User: The target is a flavin reductase like domain-containing protein from Streptomyces.

Target sequence: MAAPSFPTDHTATTDFQQVMSGHAAGVAVVTASGAGIPTGLTVTSLTSFSSLPPSVCFNVRMTARSHSPIVEADSIGVHLLTARQRRIAEVFSSRAVDKFSGLDWSWDGSVPRLPGTLAYLLCLPVAVFGHHDHSLVVAEVKRIESQEGTPLIYLRRSLGWRLVTGNP

Starting minibinder: MAEPRTAEELARRLLREARAAGHRRLRIYRGPNGSRWFEVFSSDGSDFVAVRLPDDLDPATWRFAERIVRDFVA

This is the structural model for those sequences.
Amino acid sequence: MAAPSFPTDHTATTDFQQVMSGHAAGVAVVTASGAGIPTGLTVTSLTSFSSLPPSVCFNVRMTARSHSPIVEADSIGVHLLTARQRRIAEVFSSRAVDKFSGLDWSWDGSVPRLPGTLAYLLCLPVAVFGHHDHSLVVAEVKRIESQEGTPLIYLRRSLGWRLVTGNP
Amino acid sequence: MAEPRTAEELARRLLREARAAGHRRLRIYRGPNGSRWFEVFSSDGSDFVAVRLPDDLDPATWRFAERIVRDFVA
Repeated sequence: MAAPSFPTDHTATTDFQQVMSGHAAGVAVVTASGAGIPTGLTVTSLTSFSSLPPSVCFNVRMTARSHSPIVEADSIGVHLLTARQRRIAEVFSSRAVDKFSGLDWSWDGSVPRLPGTLAYLLCLPVAVFGHHDHSLVVAEVKRIESQEGTPLIYLRRSLGWRLVTGNP
Repeated sequence: MAEPRTAEELARRLLREARAAGHRRLRIYRGPNGSRWFEVFSSDGSDFVAVRLPDDLDPATWRFAERIVRDFVA
């Protein structure tokens, strides 16, 4: 078998998934267009890559419908979601073919833009690293728009966590 | 000076560096909007890196592309 070198796929995969479910992550939606058709997907892998120049990175499975539009795009949109945007995250993580009908969105040049997000980053893909079935995309940030708000958090395979402050 | 002034000069530099390191699975191609990309695969083909070659060769931008390719081919 040409499988990965884990001791057993079932046991190693279960342990990996359980461990990673405890890693709190922000939630983003990445948007792009191909042949004028808007597409997008929810990612929990977004992180800053460098501050000079400003850049981010995220993972996309190569079989995702949005993979080619994103990695081939001249520009893409990266939307950091607020805690009130759980439904947006669910729409863009679904298998629905039409995710944009019924949403309030607009074109920013060739990039589909979702309003009301915690932040919107207009980005230019600059490097792609392929490993087995995923691409790691690095994109430079060309424009930033942000507002105050509480971020949407993904933790223990769940959305909608509340961030609270404690008094020591 | 050897600093590239065009995307073509950068591409030729990256090709020379990859070939000097022994890589043979590489190509330059154009994206949908005419942007140039440099792509190199690992020997077994399981990994790759693709880097956009900038039209305007601002130093930070072309050094990023060069560093990524250099690290991959080393």

All structures and binding effects here are computed rather than measured.

In the binder, N33 touches target D74, F48 lies against target M62 and V128 to G130, and R52 contacts target L124 to V126 and forms a salt bridge with D74. Are N33R, F48I and R52Y likely to harm binding?

Reply: Yes, they are predicted to be harmful, so the start remains the baseline. No reliable bound structure emerges. Losing the salt bridge may matter, but the three changes cannot be separated.

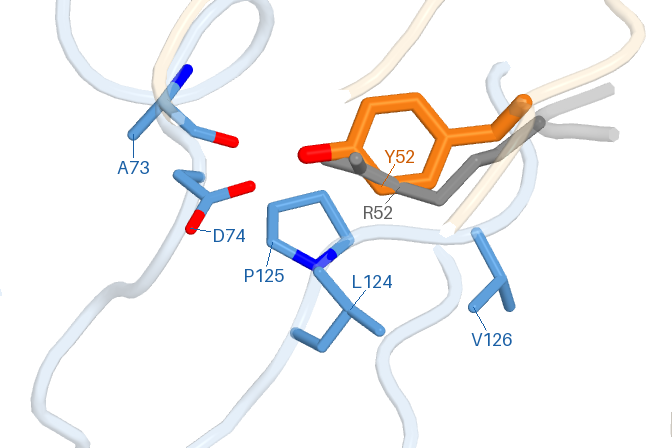
R52Y overlaid on the earlier pose near target D74 and V126, with the old side chain gray, the new orange and target residues blue. Throughout, dashed lines are the polar contacts of just the one model drawn; the description keeps to bonds found in a majority of the models.

User: Binder A50 makes a backbone hydrogen bond with target V128, two residues along the strand from R52. How do A50F and R52W affect the thermodynamic favourability of binding?

Reply: It is predicted to go down, and the binder's placement becomes uncertain. Two large rings may crowd the strand pairing.

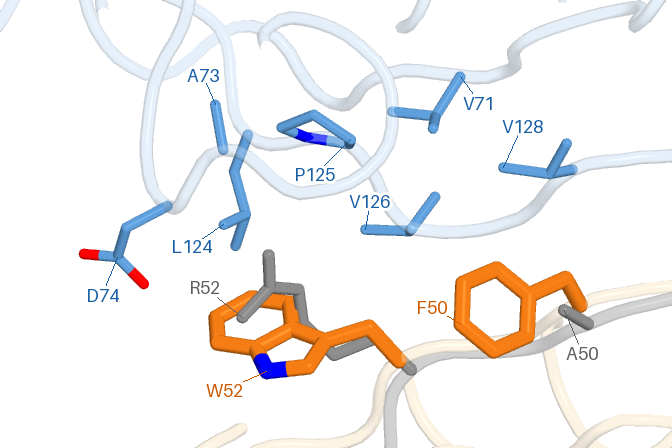
R52W and A50F overlaid on the earlier pose near target D74, V126 and V128.

User: Binder V49 and I68 both touch target F129. Could you help me understand how V49F, R52E and I68L affect recognition?

Reply: Predicted recognition suffers, with no dependable pose. Glutamate in place of arginine could repel target D74, though the other changes may contribute.

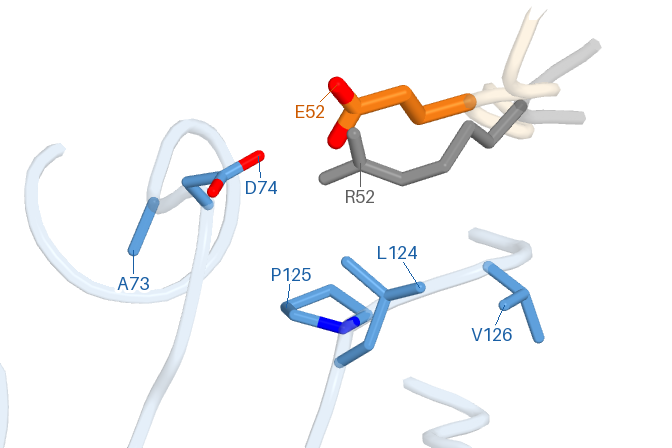
R52E overlaid on the earlier pose near target D74 and L124 to V126.

User: Binder G31 and F41 have no consistent target contact. If G31L and F41Y were the only differences from the baseline, would binding stay the same?

Reply: No, it is predicted to increase, making this design the baseline. L31 rests against target E72, while Y41 makes no lasting contact and binder R52 loses its salt bridge. Leucine plausibly adds packing that glycine cannot offer, though neither change is tested alone.

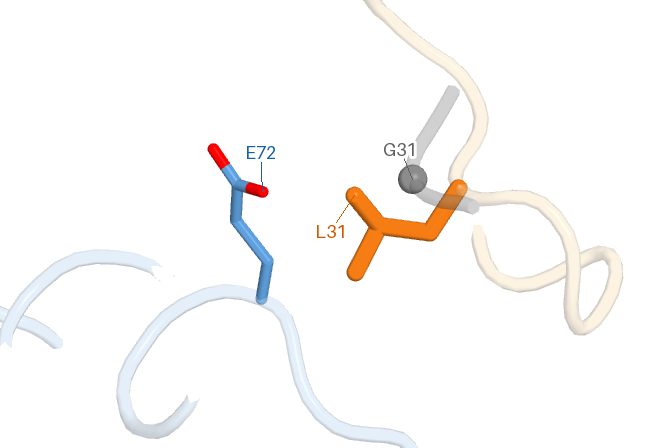
G31L beside target E72.

User: Binder L31 touches target E72, while S46 and F48 form backbone hydrogen bonds with target H132 and G130. Are L31F, S46M and F48L likely to reinforce the interaction?

Reply: No, they are expected to undermine it severely. The model cannot place the binder confidently, so there are no contacts to show which change is responsible.

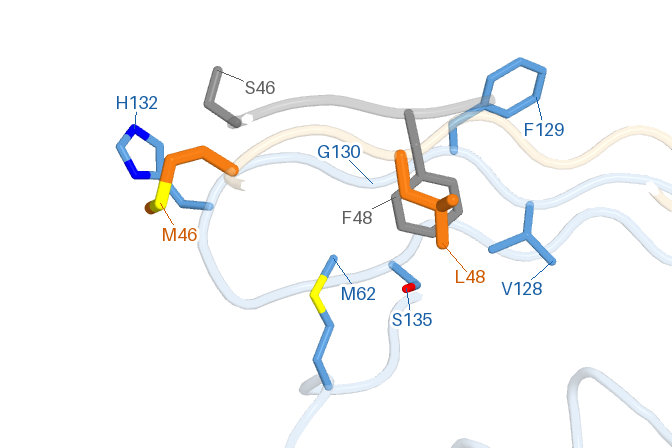
F48L and S46M near target M62, G130 and H132.

User: Binder R52 still lies against target L124 and V126, and I68 against target F129. Are R52V and I68M likely to be harmful?

Reply: Yes, the predicted harm is large, with no trustworthy pose. Valine may be too short to replace arginine's packing, and it has no polar tip.

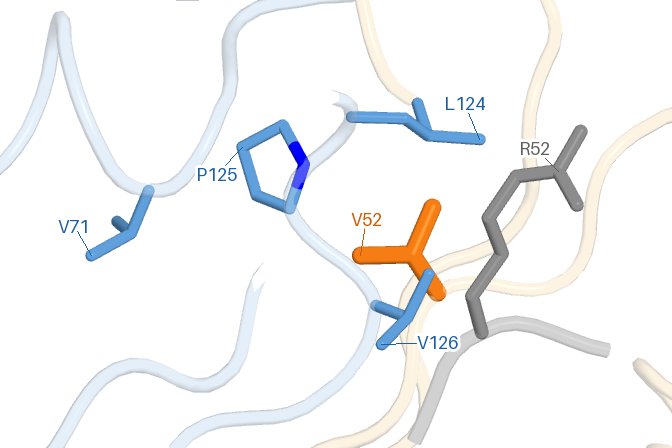
R52V near target V71, L124 and V126.

User: Binder S46 and A50 bond to target H132 and V128 through the backbone. How do S46Q and A50F affect the favourability of binding?

Reply: It goes down in the prediction. Both backbone bonds survive, but neither larger side chain gains a contact. The contacts leave the decline unexplained.

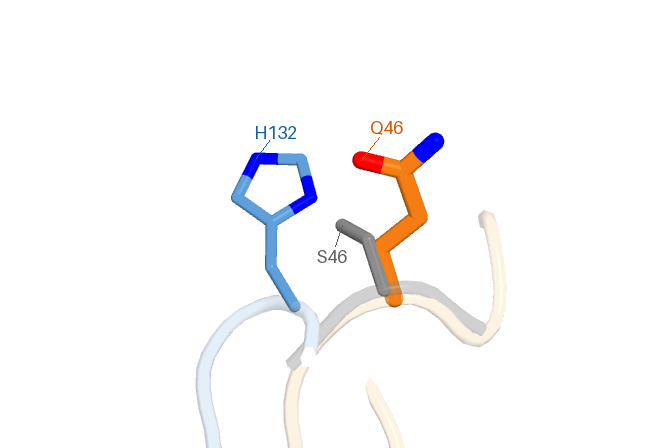
S46Q beside target H132.

User: Binder A50 and R52 pair with target V128 and V126. What do A50V and R52E do to recognition?

Reply: Predicted recognition suffers badly, and no convincing complex forms. An acid may again be unwelcome near target D74, although the valine could share responsibility.

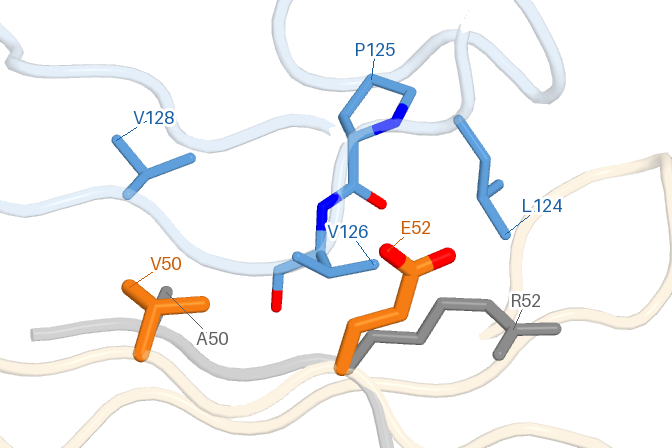
R52E and A50V overlaid on the earlier pose near target L124 to V126 and V128.

User: Binder F48 lies against target M62 and V128 to G130, while T61 has no stable contact. With only F48S and T61S, would binding stay the same?

Reply: No, it is expected to increase, and both join the baseline. S48 gives up the ring's packing, keeps the backbone bond and adds a hydrogen bond to the backbone of target G130. S61 has no stable contact here. A small polar residue may suit this strand edge, though the pair shares the credit.

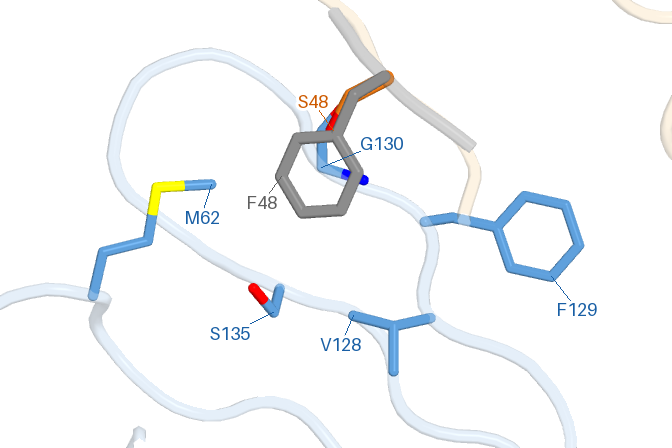
F48S near target M62 and V128 to G130.

User: Binder L31 touches target E72, W37 covers target P125 to V128, and D47 hydrogen-bonds to target H131. Are L31A, W37I and D47F likely to reinforce the interaction?

Reply: No, they are predicted to weaken it greatly, leaving the pose uncertain. Shrinking two packing residues while removing a hydrogen-bonding side chain probably costs too much.

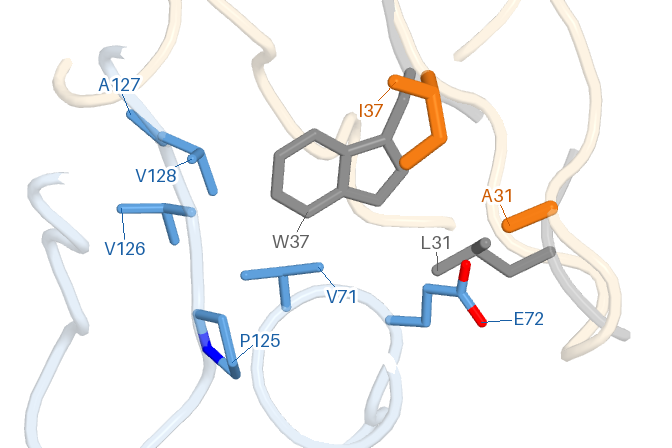
W37I and L31A near target E72 and P125 to V128.

User: Binder R52 touches target L124 and V126, and F64 touches target V126 and A127. Are R52A and F64W likely to be harmful?

Reply: Yes, very harmful in the prediction, with no reliable placement. Alanine cannot reproduce arginine's reach, and tryptophan may be too bulky for its spot on the helix.

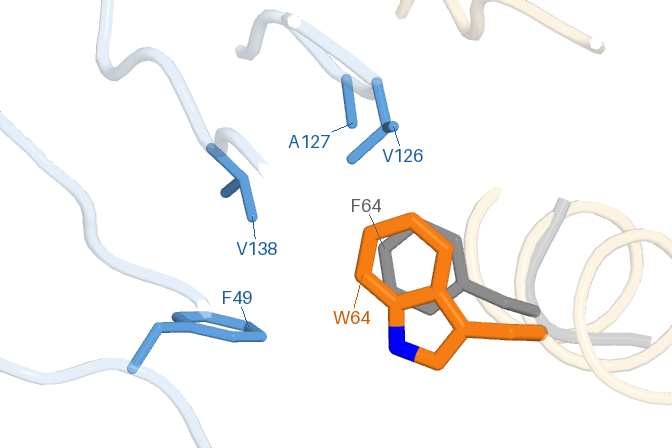
F64W overlaid on the earlier pose near target F49, V126 and A127.

User: Binder P54 and A60 make no regular contact, while F64 rests on target V126 and A127. How do P54Q, A60D and F64M affect the favourability of binding?

Reply: It is predicted to go up, and all three enter the baseline. Q54 grazes target L124, D60 meets target L52 and P53, and M64 touches target F49, P53 and V126. Binder R52 regains its salt bridge, and N33 trades packing on target D74 for a hydrogen bond to the backbone of target E72. Binder W37 loses target P125. Flexible methionine may help the helix settle over a wider patch, but its effect is not isolated.

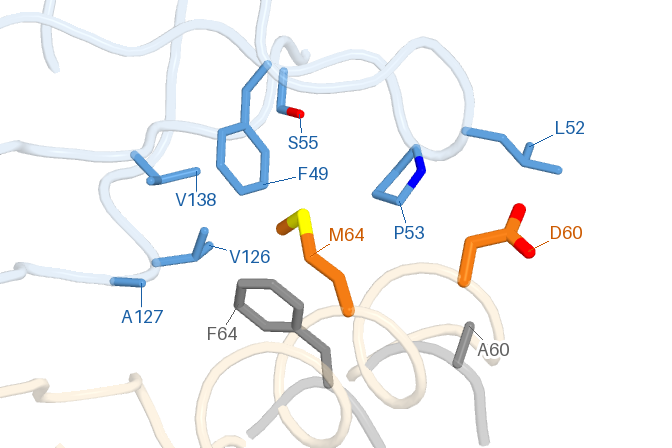
F64M and A60D near target F49, L52, P53 and V126.

User: Binder L31 rests on target E72, and D47 hydrogen-bonds to target H131. How do L31Q and D47F affect recognition?

Reply: Recognition is predicted to suffer greatly. Q31 still touches target E72, but F47 loses the hydrogen bond and only brushes target F129 to H131. The binder's second helix also loses contacts with target L52, P53 and E140. This suggests position 47 needs a polar side chain, though L31Q may contribute.

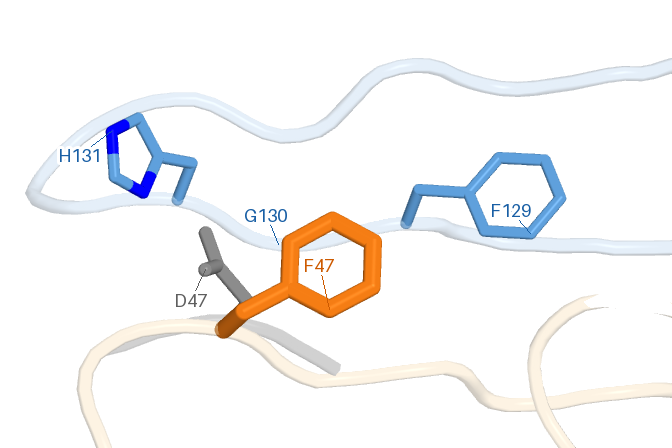
D47F near target F129, G130 and H131.

User: Binder S46 bonds to the backbone of target H132, and D47 to target H131. With only S46E and D47S, would binding stay the same?

Reply: No, predicted binding increases, and the baseline takes both. E46 keeps the backbone bond and now lies against target H132, while S47 preserves the hydrogen bond to H131. Binder I68 gains a contact with target A127 as W37 loses one. Glutamate may suit the neighbouring histidine, and serine shows that the bond at 47 needs no charge.

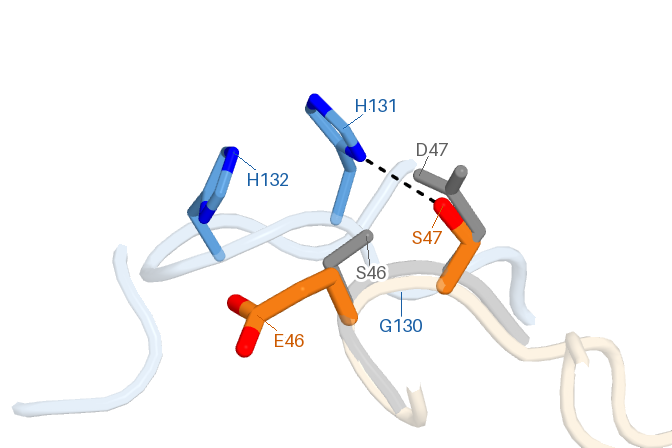
S46E and D47S near target G130, H131 and H132.

User: Binder M1 and R16 have no persistent target contact. Are M1P and R16A likely to reinforce the interaction?

Reply: No, predicted binding is left about as it is, and the baseline stands. Neither new residue engages the target, which probably explains the lack of effect.

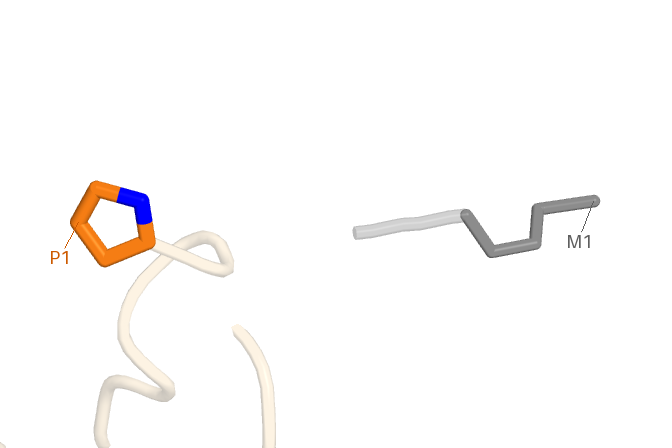
M1P with the old binder overlaid on the new pose and no target residue close enough to draw.

User: Binder A50 pairs with target V128, and I68 nestles against target F49, A127 and F129. Are A50V and I68Y likely to be harmful?

Reply: Yes, the expected loss is large, so neither is kept. V50 retains the backbone bond, but Y68 no longer touches target F49. Binder W37 loses target V126 and V128, and N33 loses its bond to target E72. The added bulk may shift the binder out of its close fit.

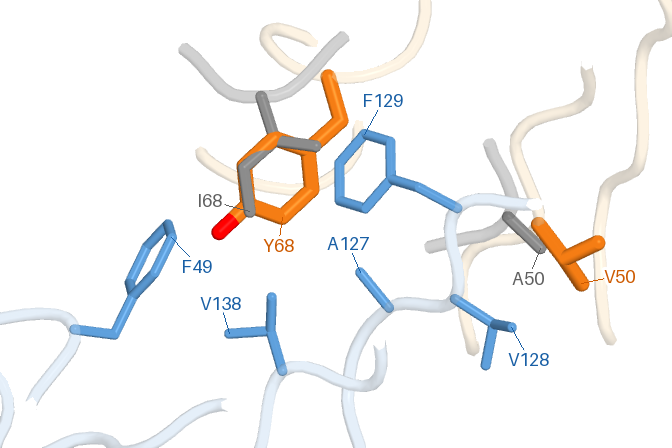
I68Y and A50V near target F49, A127, V128 and F129.

User: Which design is best overall, and what does this target want from a binder?

Reply: The best carries G31L, F41Y, S46E, D47S, F48S, P54Q, A60D, T61S and F64M. It is predicted to bind far better than the start, with a confidently modelled interface.

Final sequence: MAEPRTAEELARRLLREARAAGHRRLRIYRLPNGSRWFEVYSSDGESSVAVRLQDDLDPDSWRMAERIVRDFVA

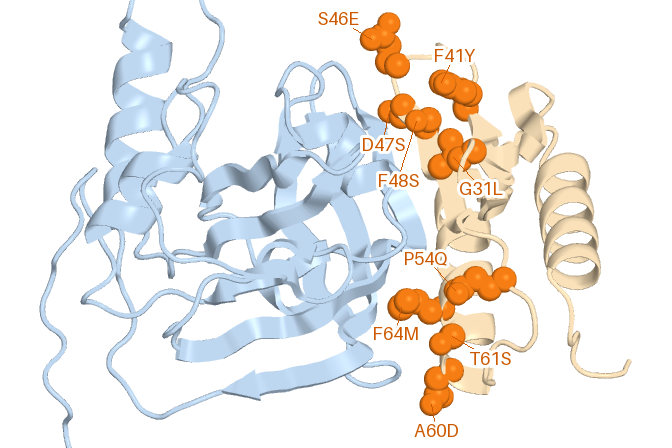
The final complex, with the target pale blue, the binder pale orange and side chains that differ from the start as orange spheres.

The predictions favor a binder strand whose backbone, at positions 46, 48, 50 and 52, pairs with target H132, G130, V128 and V126. Along it, they favor glutamate at 46, small polar residues at 47 and 48, alanine at 50, and arginine at 52, which packs against target L124 and V126 and reaches D74.

Around that strand, they favor binder L31 and N33 against target E72, W37 over target V126 and V128, and V49 on target F129. On the helix, medium-sized hydrophobic M64 and I68 cover the patch around target F49, while D60 meets target L52 and P53, and S61 hydrogen-bonds to target E140.

They disfavor replacing binder R52, enlarging A50, and putting phenylalanine at 47, tryptophan at 64 or tyrosine at 68. Every such design also carries another change, so these preferences are inferred from combinations.